The target was a DUF2007 domain-containing protein from a Deltaproteobacteria bacterium.

Target sequence: MAVIRLPEIEEIFTVLERLGVSREAVVIPLTKHDPGTARVLADERVEIVAPESATVAAWLPTLETLLRELLAGRAED

Starting nanobody, numbered sequentially along its chain: EVQLVESGGGLVQAGDSLRLSCTASGRTLSISLVAWFRQAPGKEREFVSVIIFSNGSTDYADSVRGRFSISADSAKNTVYLQMNSLKPEDTAVYYCAVTKHIRYYGGYTADSYDHWGQGTQVTVSS

Computed backbone of the complex, before any changes:
């Protein structure tokens, strides 16, 4: 199982800052899983799981799309 | 539940070296972010160094970069902090901390960590 590296975490946080997502609202497991996901947890935090098959840098546009979809969905509450 | 025990602290002279150990029980550190923080009297805990145990990805506070080295020993479930060229400013209680998840500020703040050791005192005399 691949494990995330510190520079990759900073790349993810850069996307969060651009989208205005609070770091307090996010949790990132250390273990990577394909295809990479973002989902809302029971406690309302967003879990972000980086993929194994792509670099985090290459995956960031997908992550941004996932996060925008989640943020739009949470507005329906 | 993980428990962390720090050791290796002591009283040394400026310029000396020390190696701190942080040994975990109750859980393997293999999927963990492990860090050293330090706290001098009257100050808040400050970040010293961090390692992702399994892949050796590391970072350091600017004040210790080039002097301190963090490493992991998977066989012993232990993280080390090698402290060289010690200065009186390094005097503090050193804590190790661990988490399985990245949150807040990516492991650079104390609130990123959910388990802490009780600390080991390092005193550097001039």

Nothing was measured in a laboratory, and every structure and outcome described here was a computed prediction.

The first variant carried N55W, in the binder's CDR2 loop. The original asparagine hydrogen-bonded to the backbone of target V3 and I4, while its own backbone bonded to target R5. The swap was predicted to destabilize the complex severely, and the starting design remained the current lead. The variant could not be placed on the target with confidence. An indole is far bulkier than an amide and cannot both donate and accept hydrogen bonds as an amide does, so it probably suited this stretch of backbone poorly.

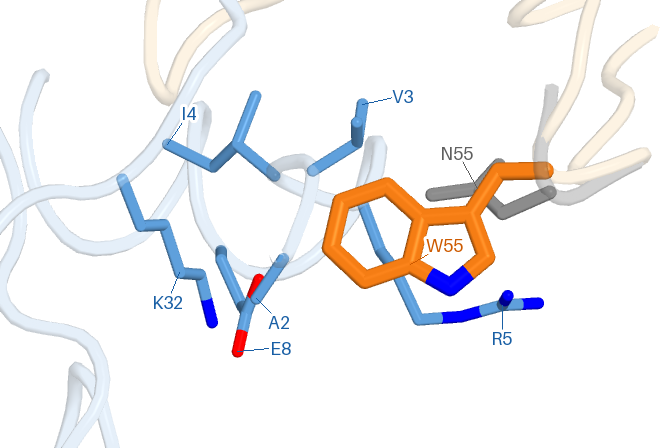
N55W laid onto the earlier design's pose, with the old side chain in gray, the new one in orange and target A2, V3, I4, R5, E8 and K32 in blue. Here and below, any dashes link polar atoms that lie close in one sampled model; a bond that most other predictions lack is treated as absent in the text.

N55V replaced the same asparagine, the partner of target V3, I4 and R5, with a branched hydrocarbon of similar size. It too was predicted to destabilize the complex greatly. No reliable binding geometry emerged. Because valine is compact, the missing polar group was a likelier cause than bulk.

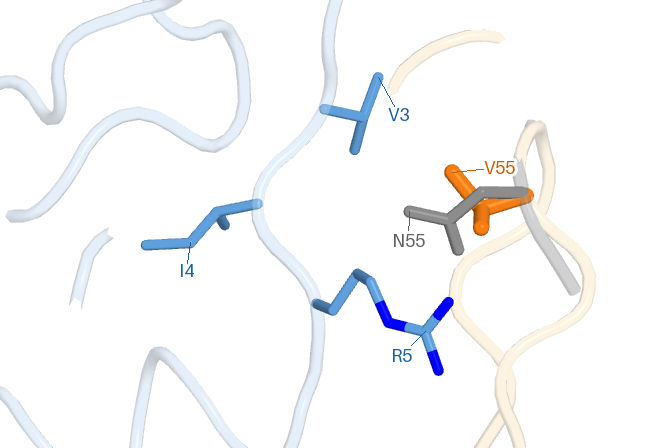
N55V beside target V3, I4 and R5.

One position earlier in CDR2, S54D put a carboxylate in place of a serine that only grazed target V3. This swap was predicted to stabilize the complex, and the variant became the current lead. The aspartate rested more fully against V3. That closer fit may have helped, although a valine side chain offers nothing to complement a negative charge.

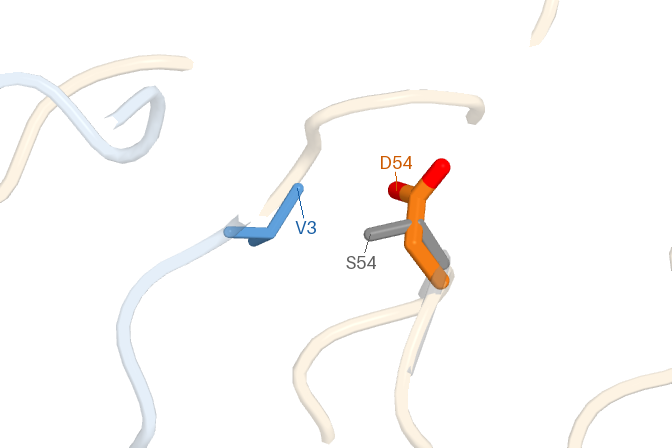
S54D next to target V3.

With D54 carried forward, N55G removed the binder side chain that bonded to the backbone of target V3 and I4. A large destabilization was predicted. The glycine held no lasting contact with the target, even though the bond to target R5 had required only backbone atoms on the binder's side. The asparagine side chain may therefore have positioned the loop as well, and glycine's flexibility could have added to the loss.

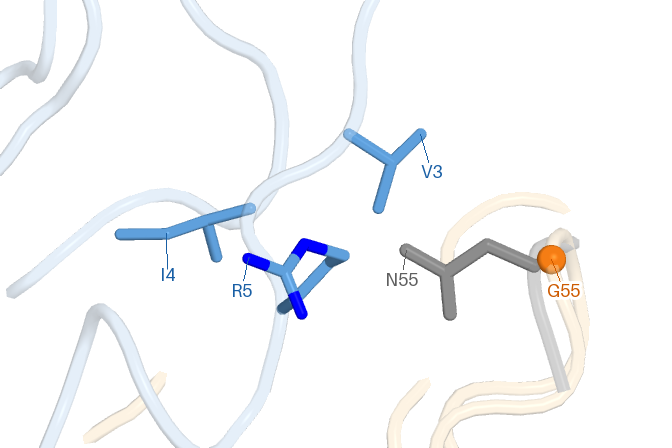
N55G with target V3, I4 and R5.

In CDR1, I31K exchanged an isoleucine that by then lay only lightly against target L30 and T31 for a lysine. The complex was predicted to be less stable than with the current lead. The lysine skimmed target V3, L30 and T31 without settling on any of them. These uncharged neighbors probably offered little compensation for drawing a charged group away from water.

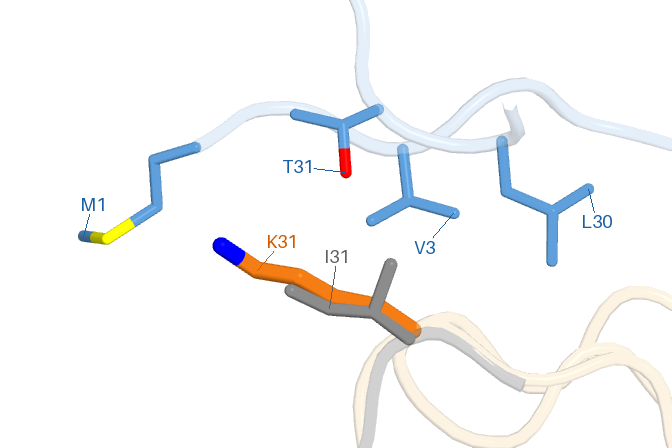
I31K near target M1, V3, L30 and T31.

S57N altered a CDR2 serine that sat against target R5 and L6 and hydrogen-bonded to the L6 backbone. The swap was predicted to destabilize the complex. The asparagine reproduced the serine's contacts, but nearby binder N55 lost its backbone bond to target R5. Accommodating the longer side chain may have shifted the loop at its neighbor's expense.

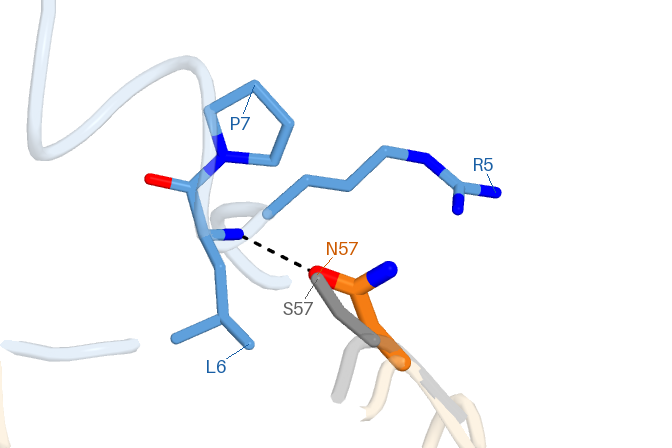
S57N alongside target R5, L6 and P7.

S57M gave the same position a long, flexible thioether instead of the hydroxyl that bonded to target L6. Here the predicted destabilization was severe, and the binder's placement became uncertain. Methionine could not have supplied the hydroxyl's hydrogen bond, and it probably needed more room than the site allowed.

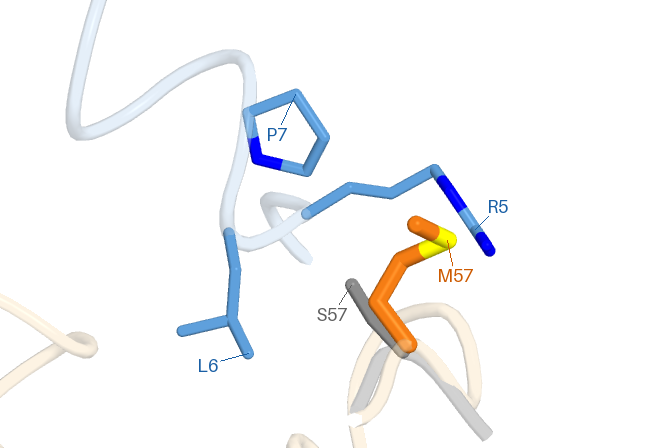
S57M superimposed on the earlier design's pose, with target R5, L6 and P7.

N55S kept binder position 55 polar while shortening the side chain that reached the backbone of target V3 and I4. It was predicted to destabilize the complex strongly. The backbone bond to target R5 survived, but the bonds to V3 and I4 did not. Polarity alone seemed insufficient: together with the tryptophan, valine and glycine results, this pointed to a need for the reach and geometry of the asparagine amide.

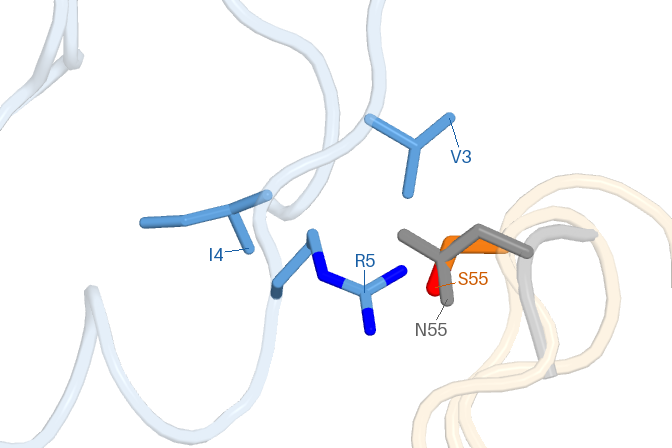
N55S facing target V3, I4 and R5.

In CDR3, I102A trimmed an isoleucine that lay against target I9, I28 and L30 and shared a main-chain hydrogen bond with I28. The prediction was a more stable complex, and this variant, carrying S54D and I102A, became the current lead. The alanine retained the I9 contact and the hydrogen bond but gave up the other side-chain contacts. Elsewhere, binder L33 now met target L30, binder V50 met target L6, and binder H101 regained its starting contact with target P29. The smaller side chain plausibly let the surfaces settle together, trading local packing for a broader fit.

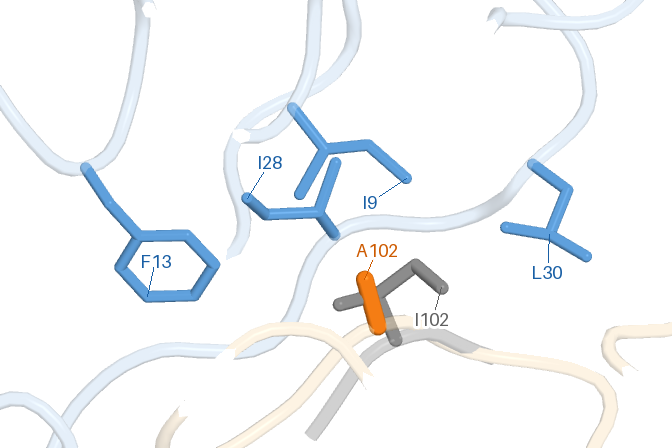
I102A among target I9, F13, I28 and L30.

Y104W enlarged a CDR3 aromatic residue that leaned on target E24. The swap was predicted to destabilize the complex. The tryptophan touched target R23 as well as E24, but binder V50 parted from target L6. The larger ring may have tilted the binder, so that a local gain cost it hydrophobic contact elsewhere.

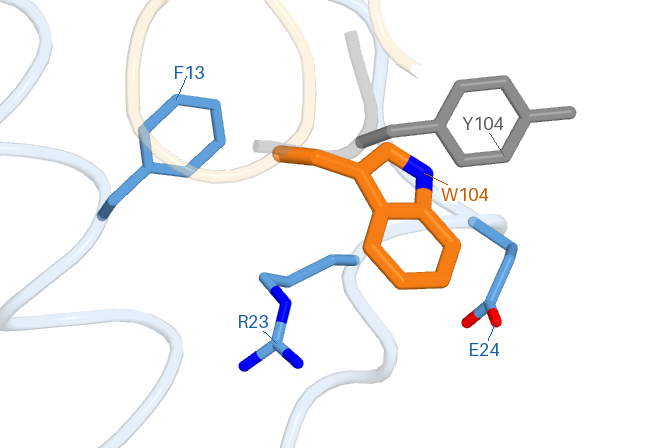
Y104W with target F13, R23 and E24.

A102Y placed an aromatic ring where the binder's alanine touched target I9 and bonded through its backbone to target I28. Predicted stability fell relative to the current lead. The tyrosine kept the hydrogen bond and reached target L6, I9, F13 and I28. However, binder V50, H101 and Y105 lost their respective contacts with target L6, P29 and R23. Filling this hydrophobic patch apparently held other parts of the interface apart.

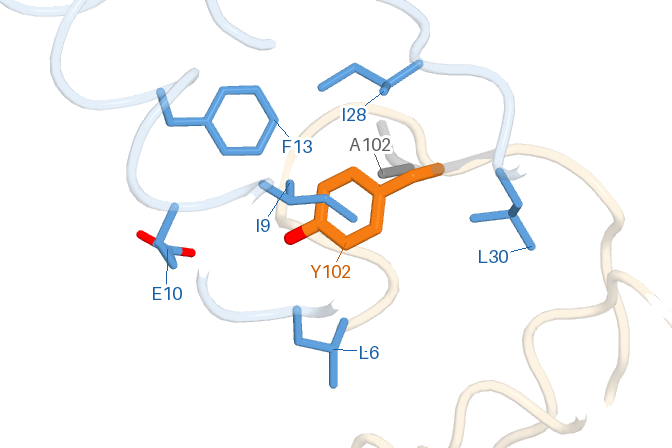
A102Y amid target L6, I9, E10, F13, I28 and L30.

Back in CDR2, S57W substituted the largest side chain for the serine nestled against target R5 and L6. The complex was predicted to be far less stable. With no dependable arrangement of the two chains, the cause could only be inferred, but crowding and the loss of the hydroxyl were both likely.

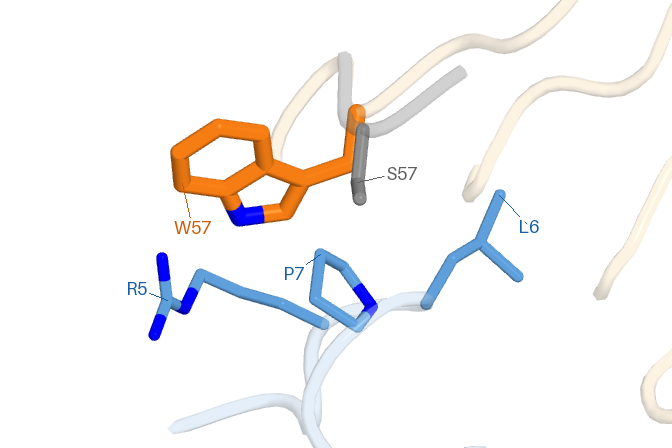
S57W near target R5, L6 and P7.

S57M was then tried again, this time in a binder carrying A102, where the serine still bonded to the backbone of target L6. As before, it was predicted to destabilize the complex greatly, and it yielded no trustworthy placement. The change in CDR3 had apparently done nothing to relax the demands on this part of CDR2.

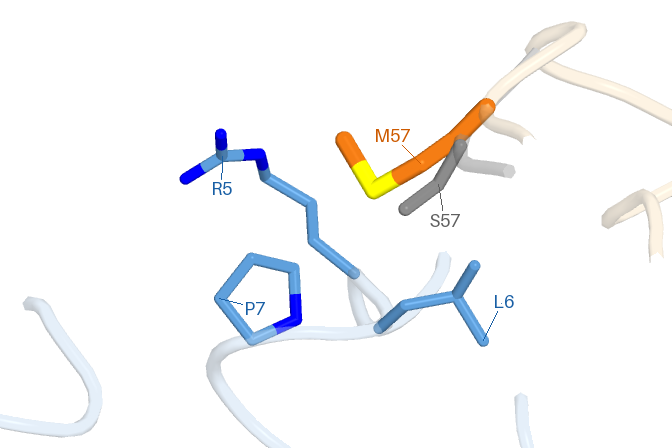
S57M with target R5, L6 and P7.

S57T preserved the hydroxyl that bonded to target L6 and added only a methyl group. The swap was predicted to destabilize the complex, though less than methionine or tryptophan had. The threonine kept the serine's interactions and also touched target P7, while binder H101 came away from target P29. Even one extra methyl seemed enough to alter how the binder sat.

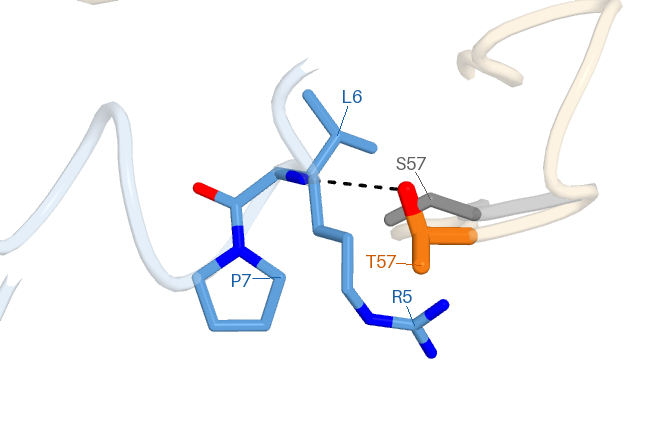
S57T beside target R5, L6 and P7.

D54A removed the carboxylate from the binder residue resting on target V3. Predicted stability was essentially unchanged, and the current lead kept D54. The alanine made only glancing contact with V3, much as the original serine had. Neither the charge nor the closer packing therefore appeared necessary at this stage, and the contacts left the earlier benefit of S54D largely unexplained.

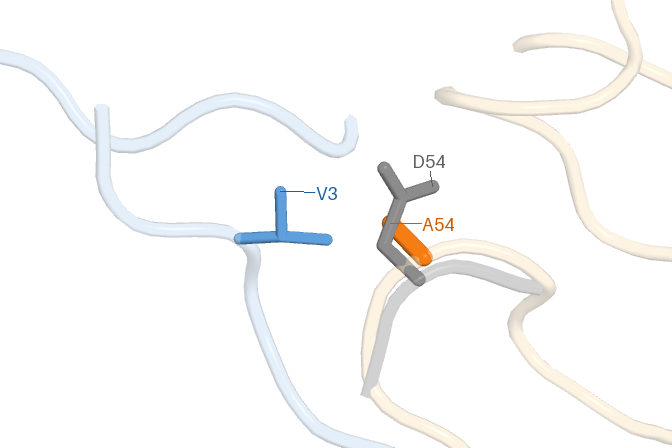
D54A next to target V3.

A102L introduced a branched aliphatic side chain in place of the alanine that contacted target I9 and the backbone of I28. A large loss of stability was predicted. The leucine made the same contacts as the original isoleucine had just before its removal, with target I9, I28 and L30, and kept the main-chain bond. Meanwhile binder L33 separated from target L30, and binder V50 from target L6. Isoleucine, tyrosine and leucine had thus all fared worse than alanine and all lacked the V50 contact, suggesting that bulk here obstructed the wider fit. Shape probably mattered too, since leucine cost more than the larger tyrosine.

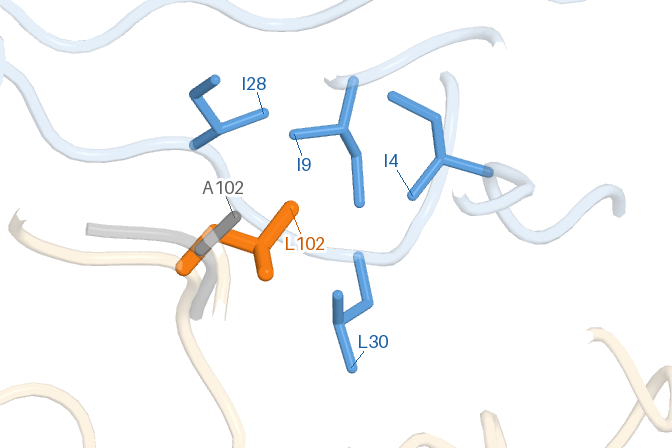
A102L among target I4, I9, I28 and L30.

D59L replaced a CDR2 aspartate that scarcely reached target L6 with a hydrophobic residue. It was predicted to destabilize the complex. The leucine did pack against L6, so the contacts did not account for the result. The aspartate may have had a role in the binder's own structure or solvation that leucine could not fill.

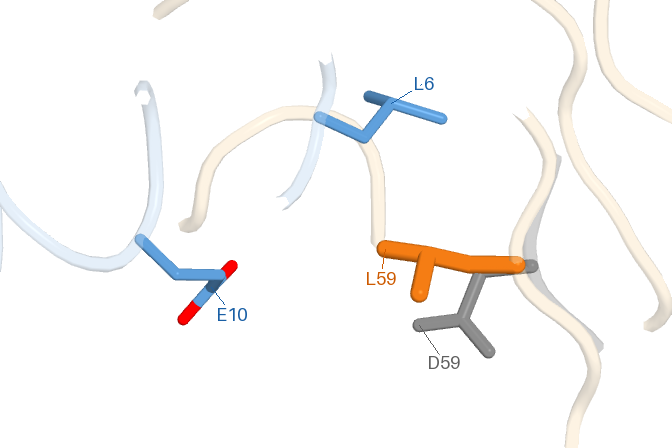
D59L near target L6 and E10.

S57I put a branched, nonpolar side chain where the binder's serine touched target R5 and bonded to the L6 backbone. The predicted outcome was a sharp destabilization, with no convincing position for the binder. This fitted the pattern at position 57. Asparagine and threonine, which kept the hydrogen bond, did less harm than methionine, tryptophan and isoleucine, although the effects of size and polarity could not be fully separated.

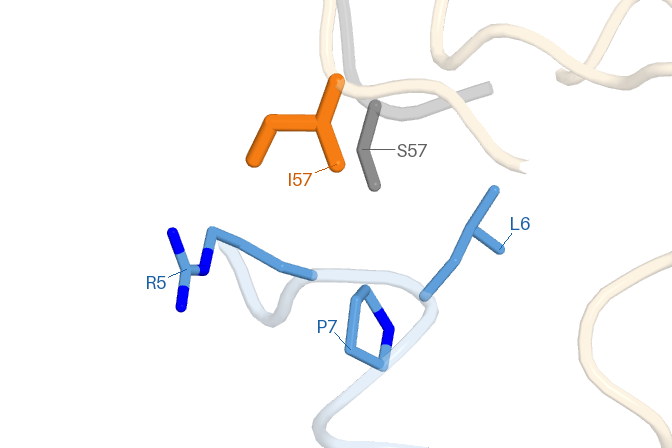
S57I alongside target R5, L6 and P7.

In CDR3, H101Y exchanged a histidine lying against target V27 and P29 for a tyrosine. The swap was predicted to stabilize the complex, and the variant became the current lead. The tyrosine stayed on V27 but no longer engaged P29, and the backbone of binder Y104 gained a hydrogen bond to target R23. The larger ring may have suited the valine's nonpolar surface while easing the loop into position for that bond.

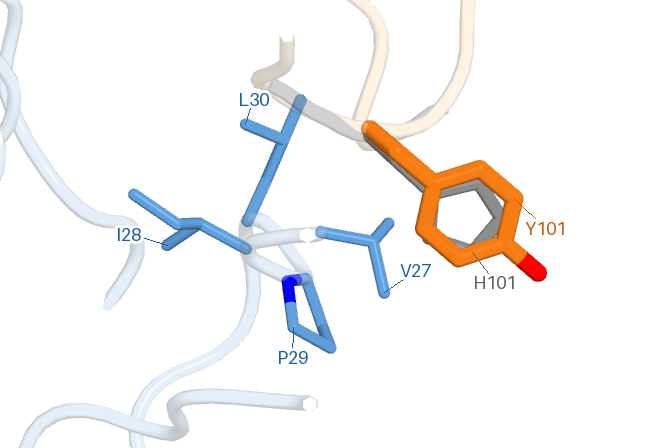
H101Y with target V27, I28, P29 and L30.

That variant, combining S54D, I102A and H101Y, was the best overall. It was predicted to form a far more stable complex than the starting design, with a confidently modelled interface.

Final sequence: EVQLVESGGGLVQAGDSLRLSCTASGRTLSISLVAWFRQAPGKEREFVSVIIFDNGSTDYADSVRGRFSISADSAKNTVYLQMNSLKPEDTAVYYCAVTKYARYYGGYTADSYDHWGQGTQVTVSS

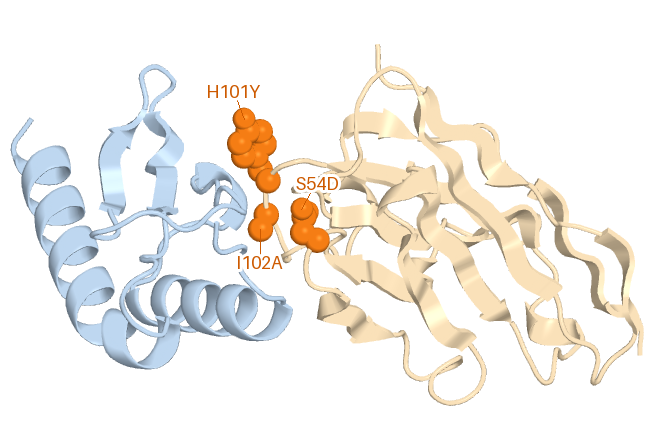
The whole final complex, with the target in pale blue, the binder in pale orange and the side chains that differ from the start as orange spheres.

Against this target, the predictions favored a binder that recognized backbone through both CDR2 and CDR3. In CDR2, that meant an asparagine at 55 to bond with target V3, I4 and R5, and a small hydroxyl-bearing serine at 57 to bond with target L6. Every replacement tried at either position was predicted to be destabilizing. Nonpolar binder residues surrounded these bonds, with I52 on target I4, R5 and L6, V50 on target L6 and, from CDR1, L33 on target L30, although none was varied. Binder position 54 accepted aspartate or alanine about equally.

In CDR3, the predictions preferred tyrosine at 101, against target V27, and alanine at 102, where the main chain paired with target I28. Binder Y104 and Y105 covered target E24 and R23. Binder R103 remained near the like-charged target R45, a possible repulsion that went untested. The swaps to avoid were those that removed the amide at 55, enlarged 57 or 102, or introduced lysine at 31, leucine at 59 or tryptophan at 104. Extra contact by a single side chain was repeatedly a poor guide, and the predictions generally favored residues that preserved the backbone hydrogen bonds and let the rest of the interface close.